The target was an ArnR1-like winged helix-turn-helix domain-containing protein from Myxococcota, possibly a single domain of it: MNGFADTQALPLLRLIVELRDADIPSNAVYLAAVSEYDHDAIDACLALLEAEQLICWSARGEQWTPTLRGLAIALNLPSFELGKPSFASSSSVKVA

The starting binder was an antibody Fv: VH: QVQLQHSGGGLEQPGGSLRISCAASGFTSNIPATSWVRQAPGKGLQWVSTIFTPVNKIHYADSVRGRFTVSRDTSKNMVYLQMNSLRVEDTALYYCVKGNPALDFWGQGTLVTVSS VL: DIQMTQSPATLSVSPGETVTLSCRASQSIRDLLAWYRHKAGQAPMILVSGASTRASGAPARFSGSGYGTEFTLTITSLQSEDFAVYYCLQYYSKVKTFGQGTKVEVK

Backbone model:
């Protein structure tokens, strides 16, 4: 699981939370359009975040939404300067 | 009743500058992208740029990169296209379009003419 | 940039006919393709997005299909307002591109 903690998925989770707070639906096409990532990277990051139960798909809203666990992890991340999440892995980000 | 109201436009000389604008009304606040699309006389549609909100990510067509700048005024629900170093080939009807991921809601356009 | 090539360039048909328009991408765009009808003197109207999803307000006679590089728009039972220019748009890339257009005109 260290790939999740030091890869592109945590910045994407924080973006999903930001869009939720702004009442903007998070879907793969929008996330690819506004991020540094291409579509394949977005799909891989979304699959990882879903597998870690940090986001879930809302069929009604046709969007990804953060879970309570996802929100907790996103709030522990440093505020972004562009392009560089930097943090050490911790047990608080591991699935029990 | 969704509306996209254009303003600005007109005649400029090559090398000149012009700003056109688009005011949105009647939308929910859920459309997080505004695009500019143009059509030169006798030609097809050409995408110019898109601004994504709230993140303010902007993409430009290569033909306008470095000459055109998109900006917005959130308090007025306005999007602007600043066109610098104008060329004759920039002559076109310019549409403001709201939509994501495709281009859904189109204004009626404003004409920009660049000639010496 | 991803080039979008439409065919035919011009199509001469009678009202009530069924037509199929083609759009080809220079590389895969998955299903991130939209179709527009553009009547002279009016703003373009979206007909289809996601290659096959009919847009709200688009008449049921429009249907799209395709994935990857090859896409079609089918118009059943052409109406008078359907004699217009049709454009495809790829929105896969951060740089969007339209095809050159297909003009559908009355025979």

The site ran from a largely nonpolar target patch (Ala22, Ile24, Val29, Tyr30, Ala33, Val34) to a polar edge (Glu36, His39, Asp40, Asp43). Binder residues are marked heavy or light and numbered sequentially along each chain; unmarked residues are the target's. All structures and binding effects were computed, not measured, and may be mistaken.

## Mutant 1

Light Leu32, which rested against Val29, was changed to Asp. On this prediction, the substitution would make binding far weaker. No reliable pose emerged, perhaps because a hydrophobic contact had been lost.

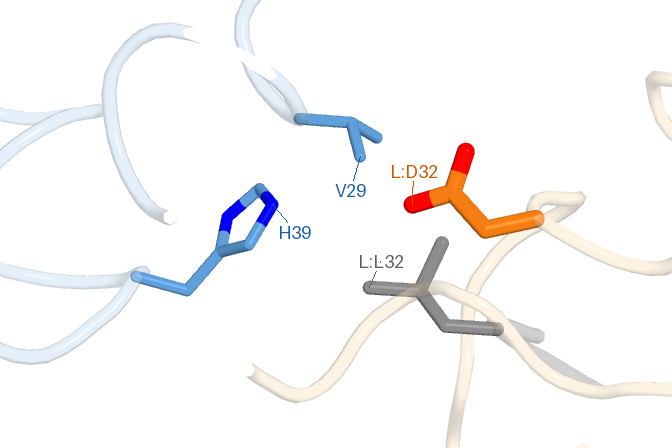
Light Leu32 to Asp, with the old side chain gray, the new one orange and target Val29 and His39 blue. The close-ups each come from a single predicted structure, whose polar contacts are dashed; the text goes by what most predictions agree on, which may be fewer bonds.

## Mutant 2

Light Tyr92, which lay against His39 and shared a backbone hydrogen bond with it, became Ser. The modelled complex was far less stable. Serine only grazed His39, and light Lys94 lost its hydrogen bonds, suggesting that the ring had braced the loop.

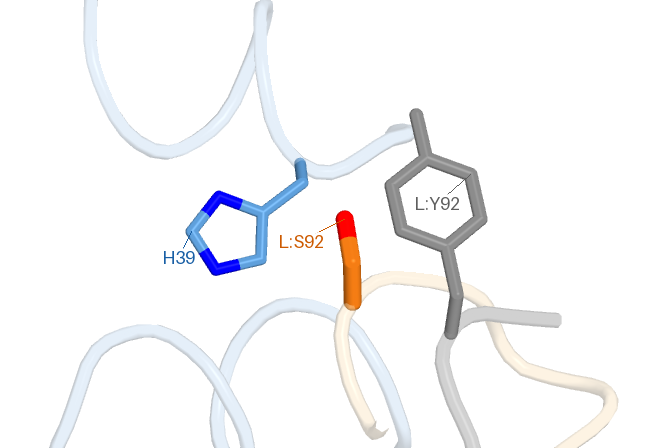
Light Tyr92 to Ser, beside target His39.

## Mutant 3

Light Lys94, hydrogen-bonded to the backbone of Ala32 and Tyr37, became Glu. The mutant was predicted to bind more loosely. Glutamate found no lasting contact, probably because a carboxylate cannot donate hydrogen bonds to backbone carbonyls.

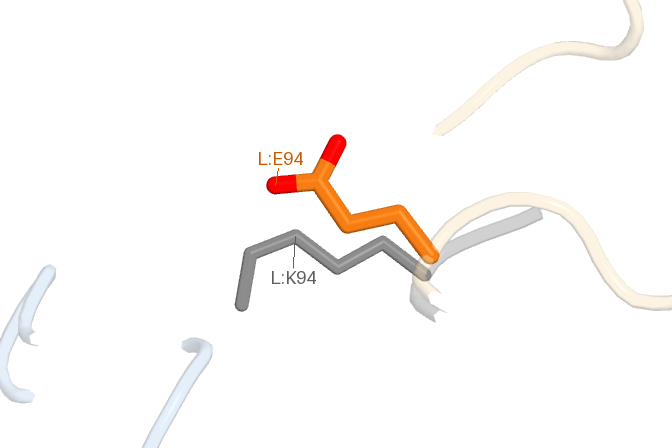
Light Lys94 to Glu, with the old binder laid onto the new pose.

## Mutant 4

Light Arg30 to Pro, light Leu32 to Asp and light Tyr92 to Asn came together. The arginine had formed salt bridges with Asp40 and Asp43 and, like the tyrosine, touched His39; the leucine had touched Val29. The predicted outcome was a large loss of affinity. No dependable pose remained, which light Asp32 alone could explain.

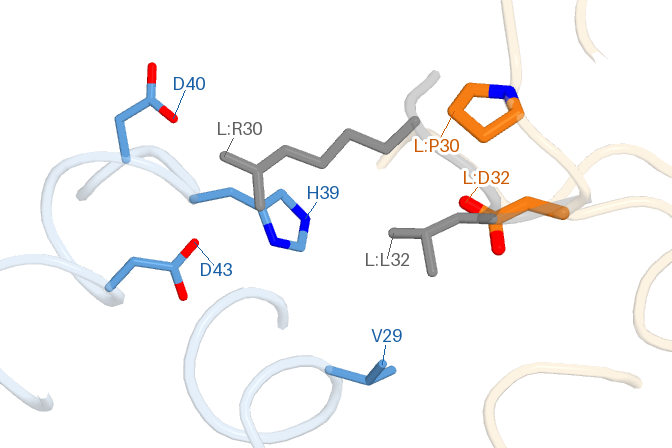
Light Arg30 to Pro and light Leu32 to Asp, with target Val29, His39, Asp40 and Asp43.

## Mutant 5

Heavy Pro32 to Trp, heavy Val55 to Leu and light Tyr92 to Glu replaced residues touching Ile24 and Tyr30, Val34, and His39, respectively. Predicted binding was reduced. Tryptophan added Pro25, leucine moved to Glu18 and Leu19, and glutamate met His39 without the hydrogen bond. Losing the tyrosine may have outweighed the additions.

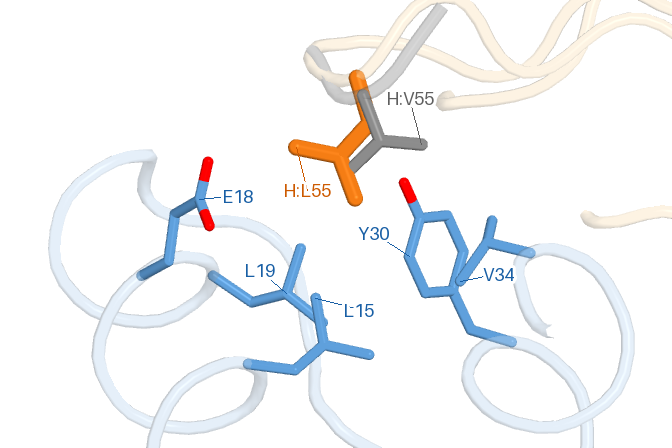
Heavy Val55 to Leu, near target Glu18, Leu19 and Val34.

## Mutant 6

Light Leu32, the partner of Val29, became Ala. This was predicted to be a far weaker binder than the parent sequence, and it could not be placed reliably. Since uncharged alanine failed as aspartate had, leucine's nonpolar bulk probably mattered.

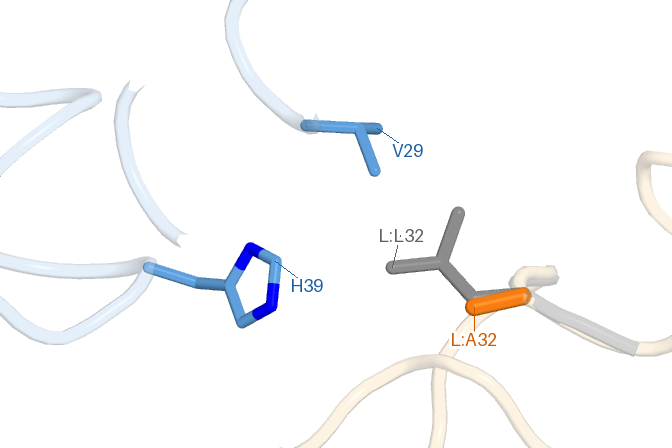
Light Leu32 to Ala, laid onto the earlier pose beside target Val29 and His39.

## Mutant 7

Heavy Val55 to Ala, light Arg30 to Tyr and light Tyr91 to Ile were combined. The valine had touched Val34, the arginine His39, Asp40 and Asp43, and light Tyr91 nothing consistently. The prediction was weaker binding. Alanine kept Val34, isoleucine brushed Val29, and the new tyrosine hydrogen-bonded to Asp40. Lost salt bridges, including that of heavy Lys57 with Glu36, plausibly contributed.

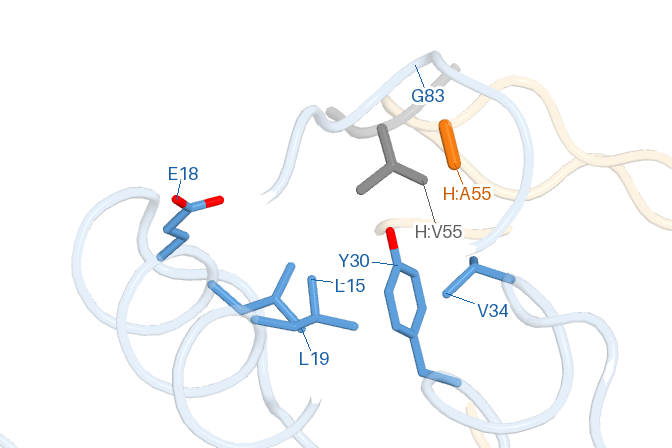
Heavy Val55 to Ala, near target Leu19, Tyr30 and Val34.

## Mutant 8

Heavy Phe52, seated on Tyr30, Ala33 and Val34, became Tyr. The modelled complex was about equally stable, and the substitution was not kept. Tyrosine had the same partners, so the ring apparently did the work.

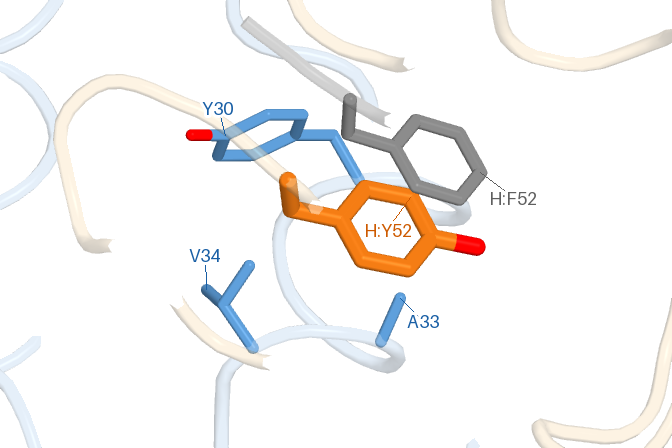
Heavy Phe52 to Tyr, with target Tyr30, Ala33 and Val34.

## Mutant 9

Heavy Pro54, which contacted Ala22 and Ile24, became Trp. The mutant was expected to bind more loosely. Tryptophan added Leu15, Glu18 and Leu19, but light Lys94 lost its bonds to the target backbone. The bulk may have disturbed the fit elsewhere.

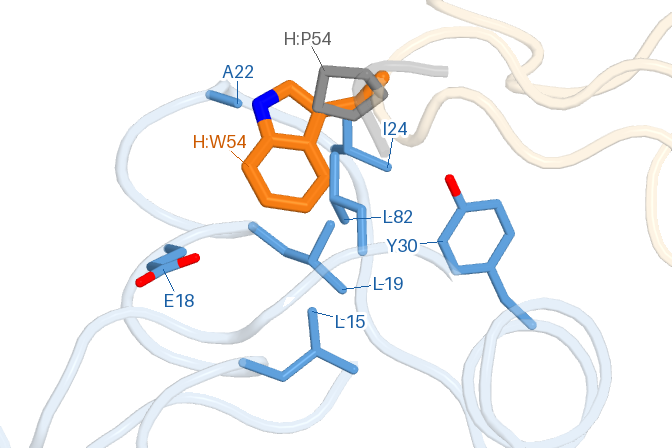
Heavy Pro54 to Trp, among target Leu15, Glu18, Leu19, Ala22 and Ile24.

## Mutant 10

Heavy Asp104, which had no regular target partner, became Glu. Predicted affinity was essentially unchanged, and the parent sequence stood. Glutamate also lacked a partner, so preserving the charge presumably sufficed.

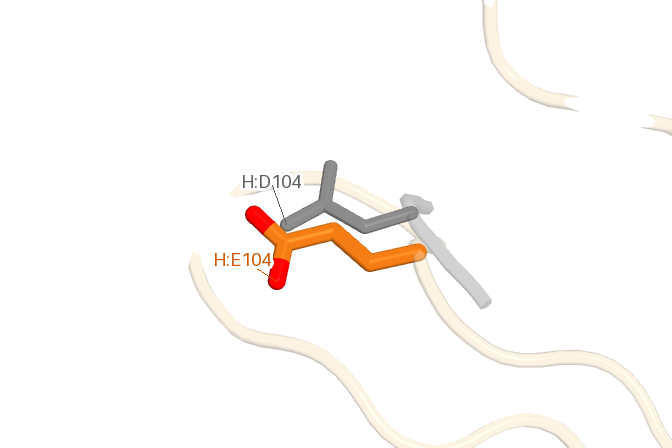
Heavy Asp104 to Glu, with no target residue near enough to draw.

## Mutant 11

Light Lys96, without a persistent target contact, became His. Predicted binding was enhanced, and this became the parent sequence. Histidine made no lasting contact either, but heavy Asn30 gained Ile24 and heavy Pro54 gained Leu19, while heavy Asn100 eased off Tyr30. The benefit was probably indirect.

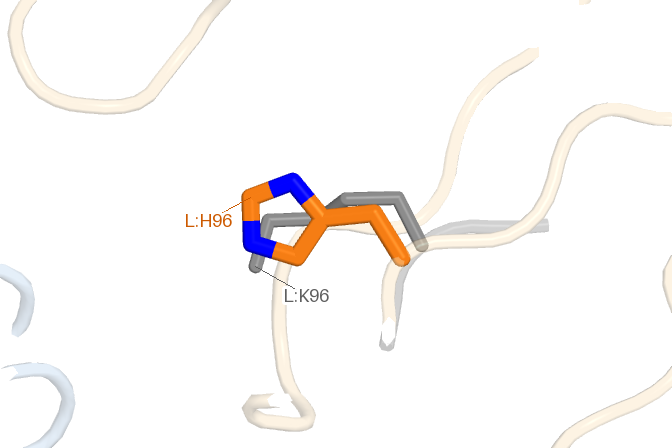
Light Lys96 to His, with no target residue near enough to draw.

## Mutant 12

Heavy Pro54, now against Leu19, became Lys. This was computed to be a weaker binder than the parent sequence. The pose shifted, lysine met Ala22 and Ile24, and heavy Asn30 lost Ile24. Proline's rigidity may have supported the previous arrangement.

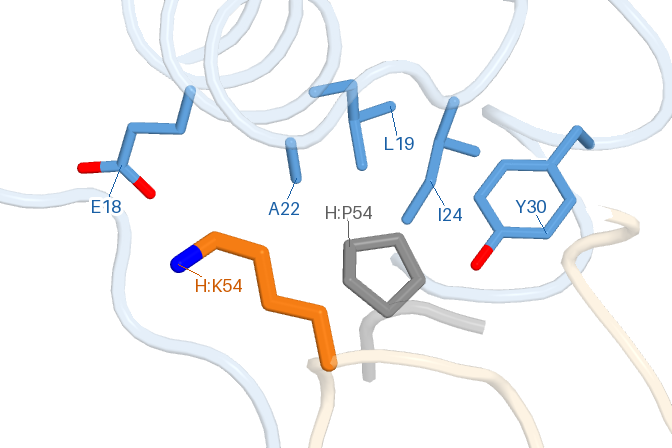
Heavy Pro54 to Lys, near target Leu19, Ala22 and Ile24.

## Mutant 13

Heavy Pro32 to Tyr, heavy Pro54 to Lys and heavy Asn100 to Gly came together. The first proline had touched Ile24 and Tyr30, the second Leu19, and the asparagine had skimmed Pro25, Asn27 and Tyr30. On this prediction, the set would make binding stronger, and all three were carried forward.

In a shifted pose, tyrosine added Pro25, lysine lay on Ala22 and glycine brushed Tyr30. Heavy Pro101 gained Tyr30, and heavy Val55 gained Glu18 and Ile24. The ring may have covered more nonpolar surface while glycine made room, but neither was tested alone, and lysine alone had been unfavorable.

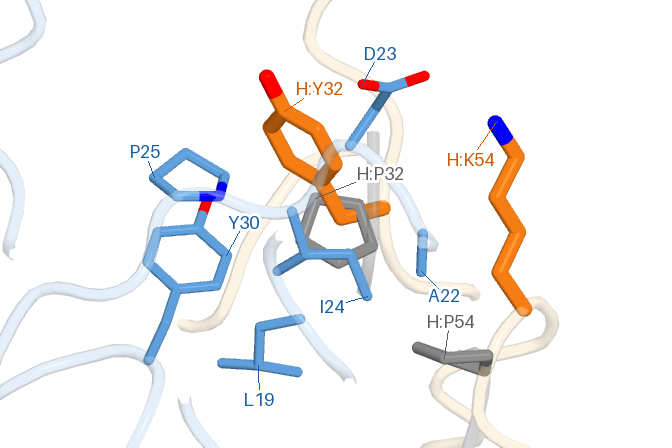
Heavy Pro32 to Tyr and heavy Pro54 to Lys, near target Ala22, Ile24, Pro25 and Tyr30.

## Mutant 14

Light Val95, which did not steadily engage the target, became Pro. The modelled complex was more stable, and the substitution joined the parent sequence. Proline had no steady partner either, but heavy His59 gained a bond to the Val34 backbone, heavy Pro101 reached Ala33, and heavy Val55 traded Val34 for Leu19. Proline may have stiffened the light CDR3 loop and so adjusted the fit.

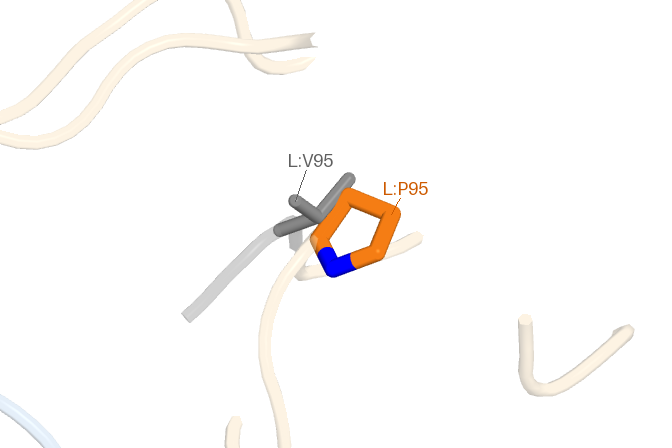
Light Val95 to Pro, with no target residue near enough to draw.

## Mutant 15

Heavy Phe52 to Asn, heavy His59 to Arg and light Tyr92 to Phe were combined. The phenylalanine had covered Tyr30, Ala33 and Val34, the histidine had bonded to the backbone of the latter two, and the tyrosine had held His39. The mutant was predicted to bind far more loosely.

The pose moved: asparagine bonded to the Ala33 and Val34 backbone, arginine formed a salt bridge with Glu36, and light Phe92 touched His39 without the hydrogen bond. The new polar contacts apparently could not replace those lost, though no substitution was isolated.

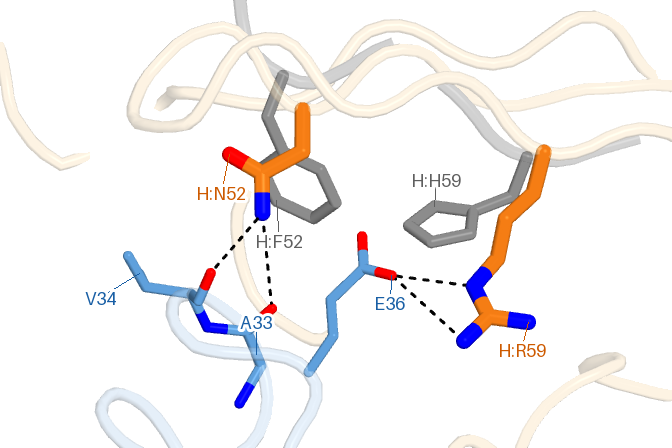
Heavy Phe52 to Asn and heavy His59 to Arg, with the old binder laid onto the new pose by target Ala33, Val34 and Glu36.

## Mutant 16

Heavy Tyr32 to Leu, heavy Pro101 to Asp and light Tyr92 to Ile came together. The first residue had covered Ile24, Pro25 and Tyr30, the second Val29, Tyr30 and Ala33, and the third His39. Predicted binding was greatly reduced, with no trustworthy pose. A charge on the nonpolar patch and the loss of both rings were plausible causes.

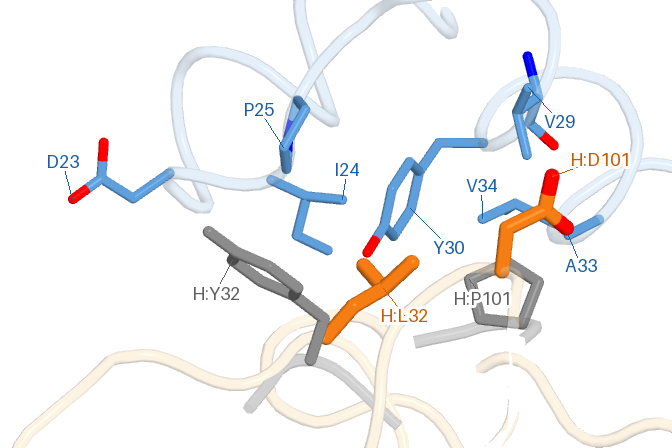
Heavy Tyr32 to Leu and heavy Pro101 to Asp, laid onto the earlier pose by target Ile24, Pro25, Val29, Tyr30 and Ala33.

## What the predictions favored

The best design was mutant 14, predicted with a confident interface to bind far better than the start. It carried heavy Tyr32, heavy Lys54, heavy Gly100, light Pro95 and light His96: VH: QVQLQHSGGGLEQPGGSLRISCAASGFTSNIYATSWVRQAPGKGLQWVSTIFTKVNKIHYADSVRGRFTVSRDTSKNMVYLQMNSLRVEDTALYYCVKGGPALDFWGQGTLVTVSS VL: DIQMTQSPATLSVSPGETVTLSCRASQSIRDLLAWYRHKAGQAPMILVSGASTRASGAPARFSGSGYGTEFTLTITSLQSEDFAVYYCLQYYSKPHTFGQGTKVEVK

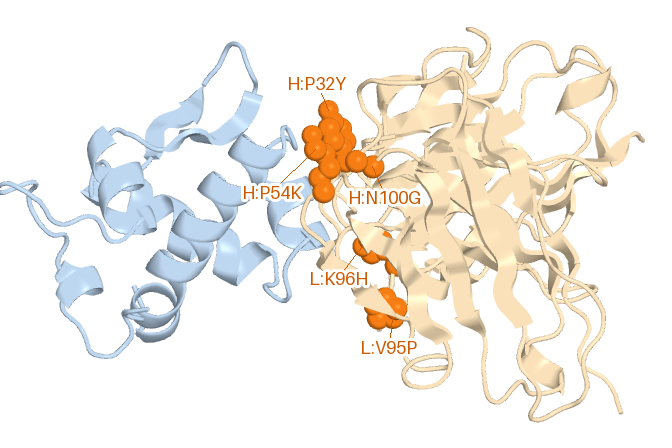
The final complex, with the target pale blue, the binder pale orange and the substituted side chains as orange spheres.

The predictions favored nonpolar cover for the patch from Ile24 to Val34: Tyr at heavy 32 (with its companion substitutions), Phe or Tyr at heavy 52, Pro at heavy 101 and Leu at light 32. At the polar edge, they favored light Tyr92 on His39 and a positive light Arg30 facing Asp40 and Asp43, with heavy His59 and light Lys94 hydrogen-bonding to the target backbone. Light Pro95 and light His96 helped without steady target contact.

They argued against shrinking light Leu32, replacing light Tyr92, putting Trp at heavy 54, and placing acids against the nonpolar patch or at light 94.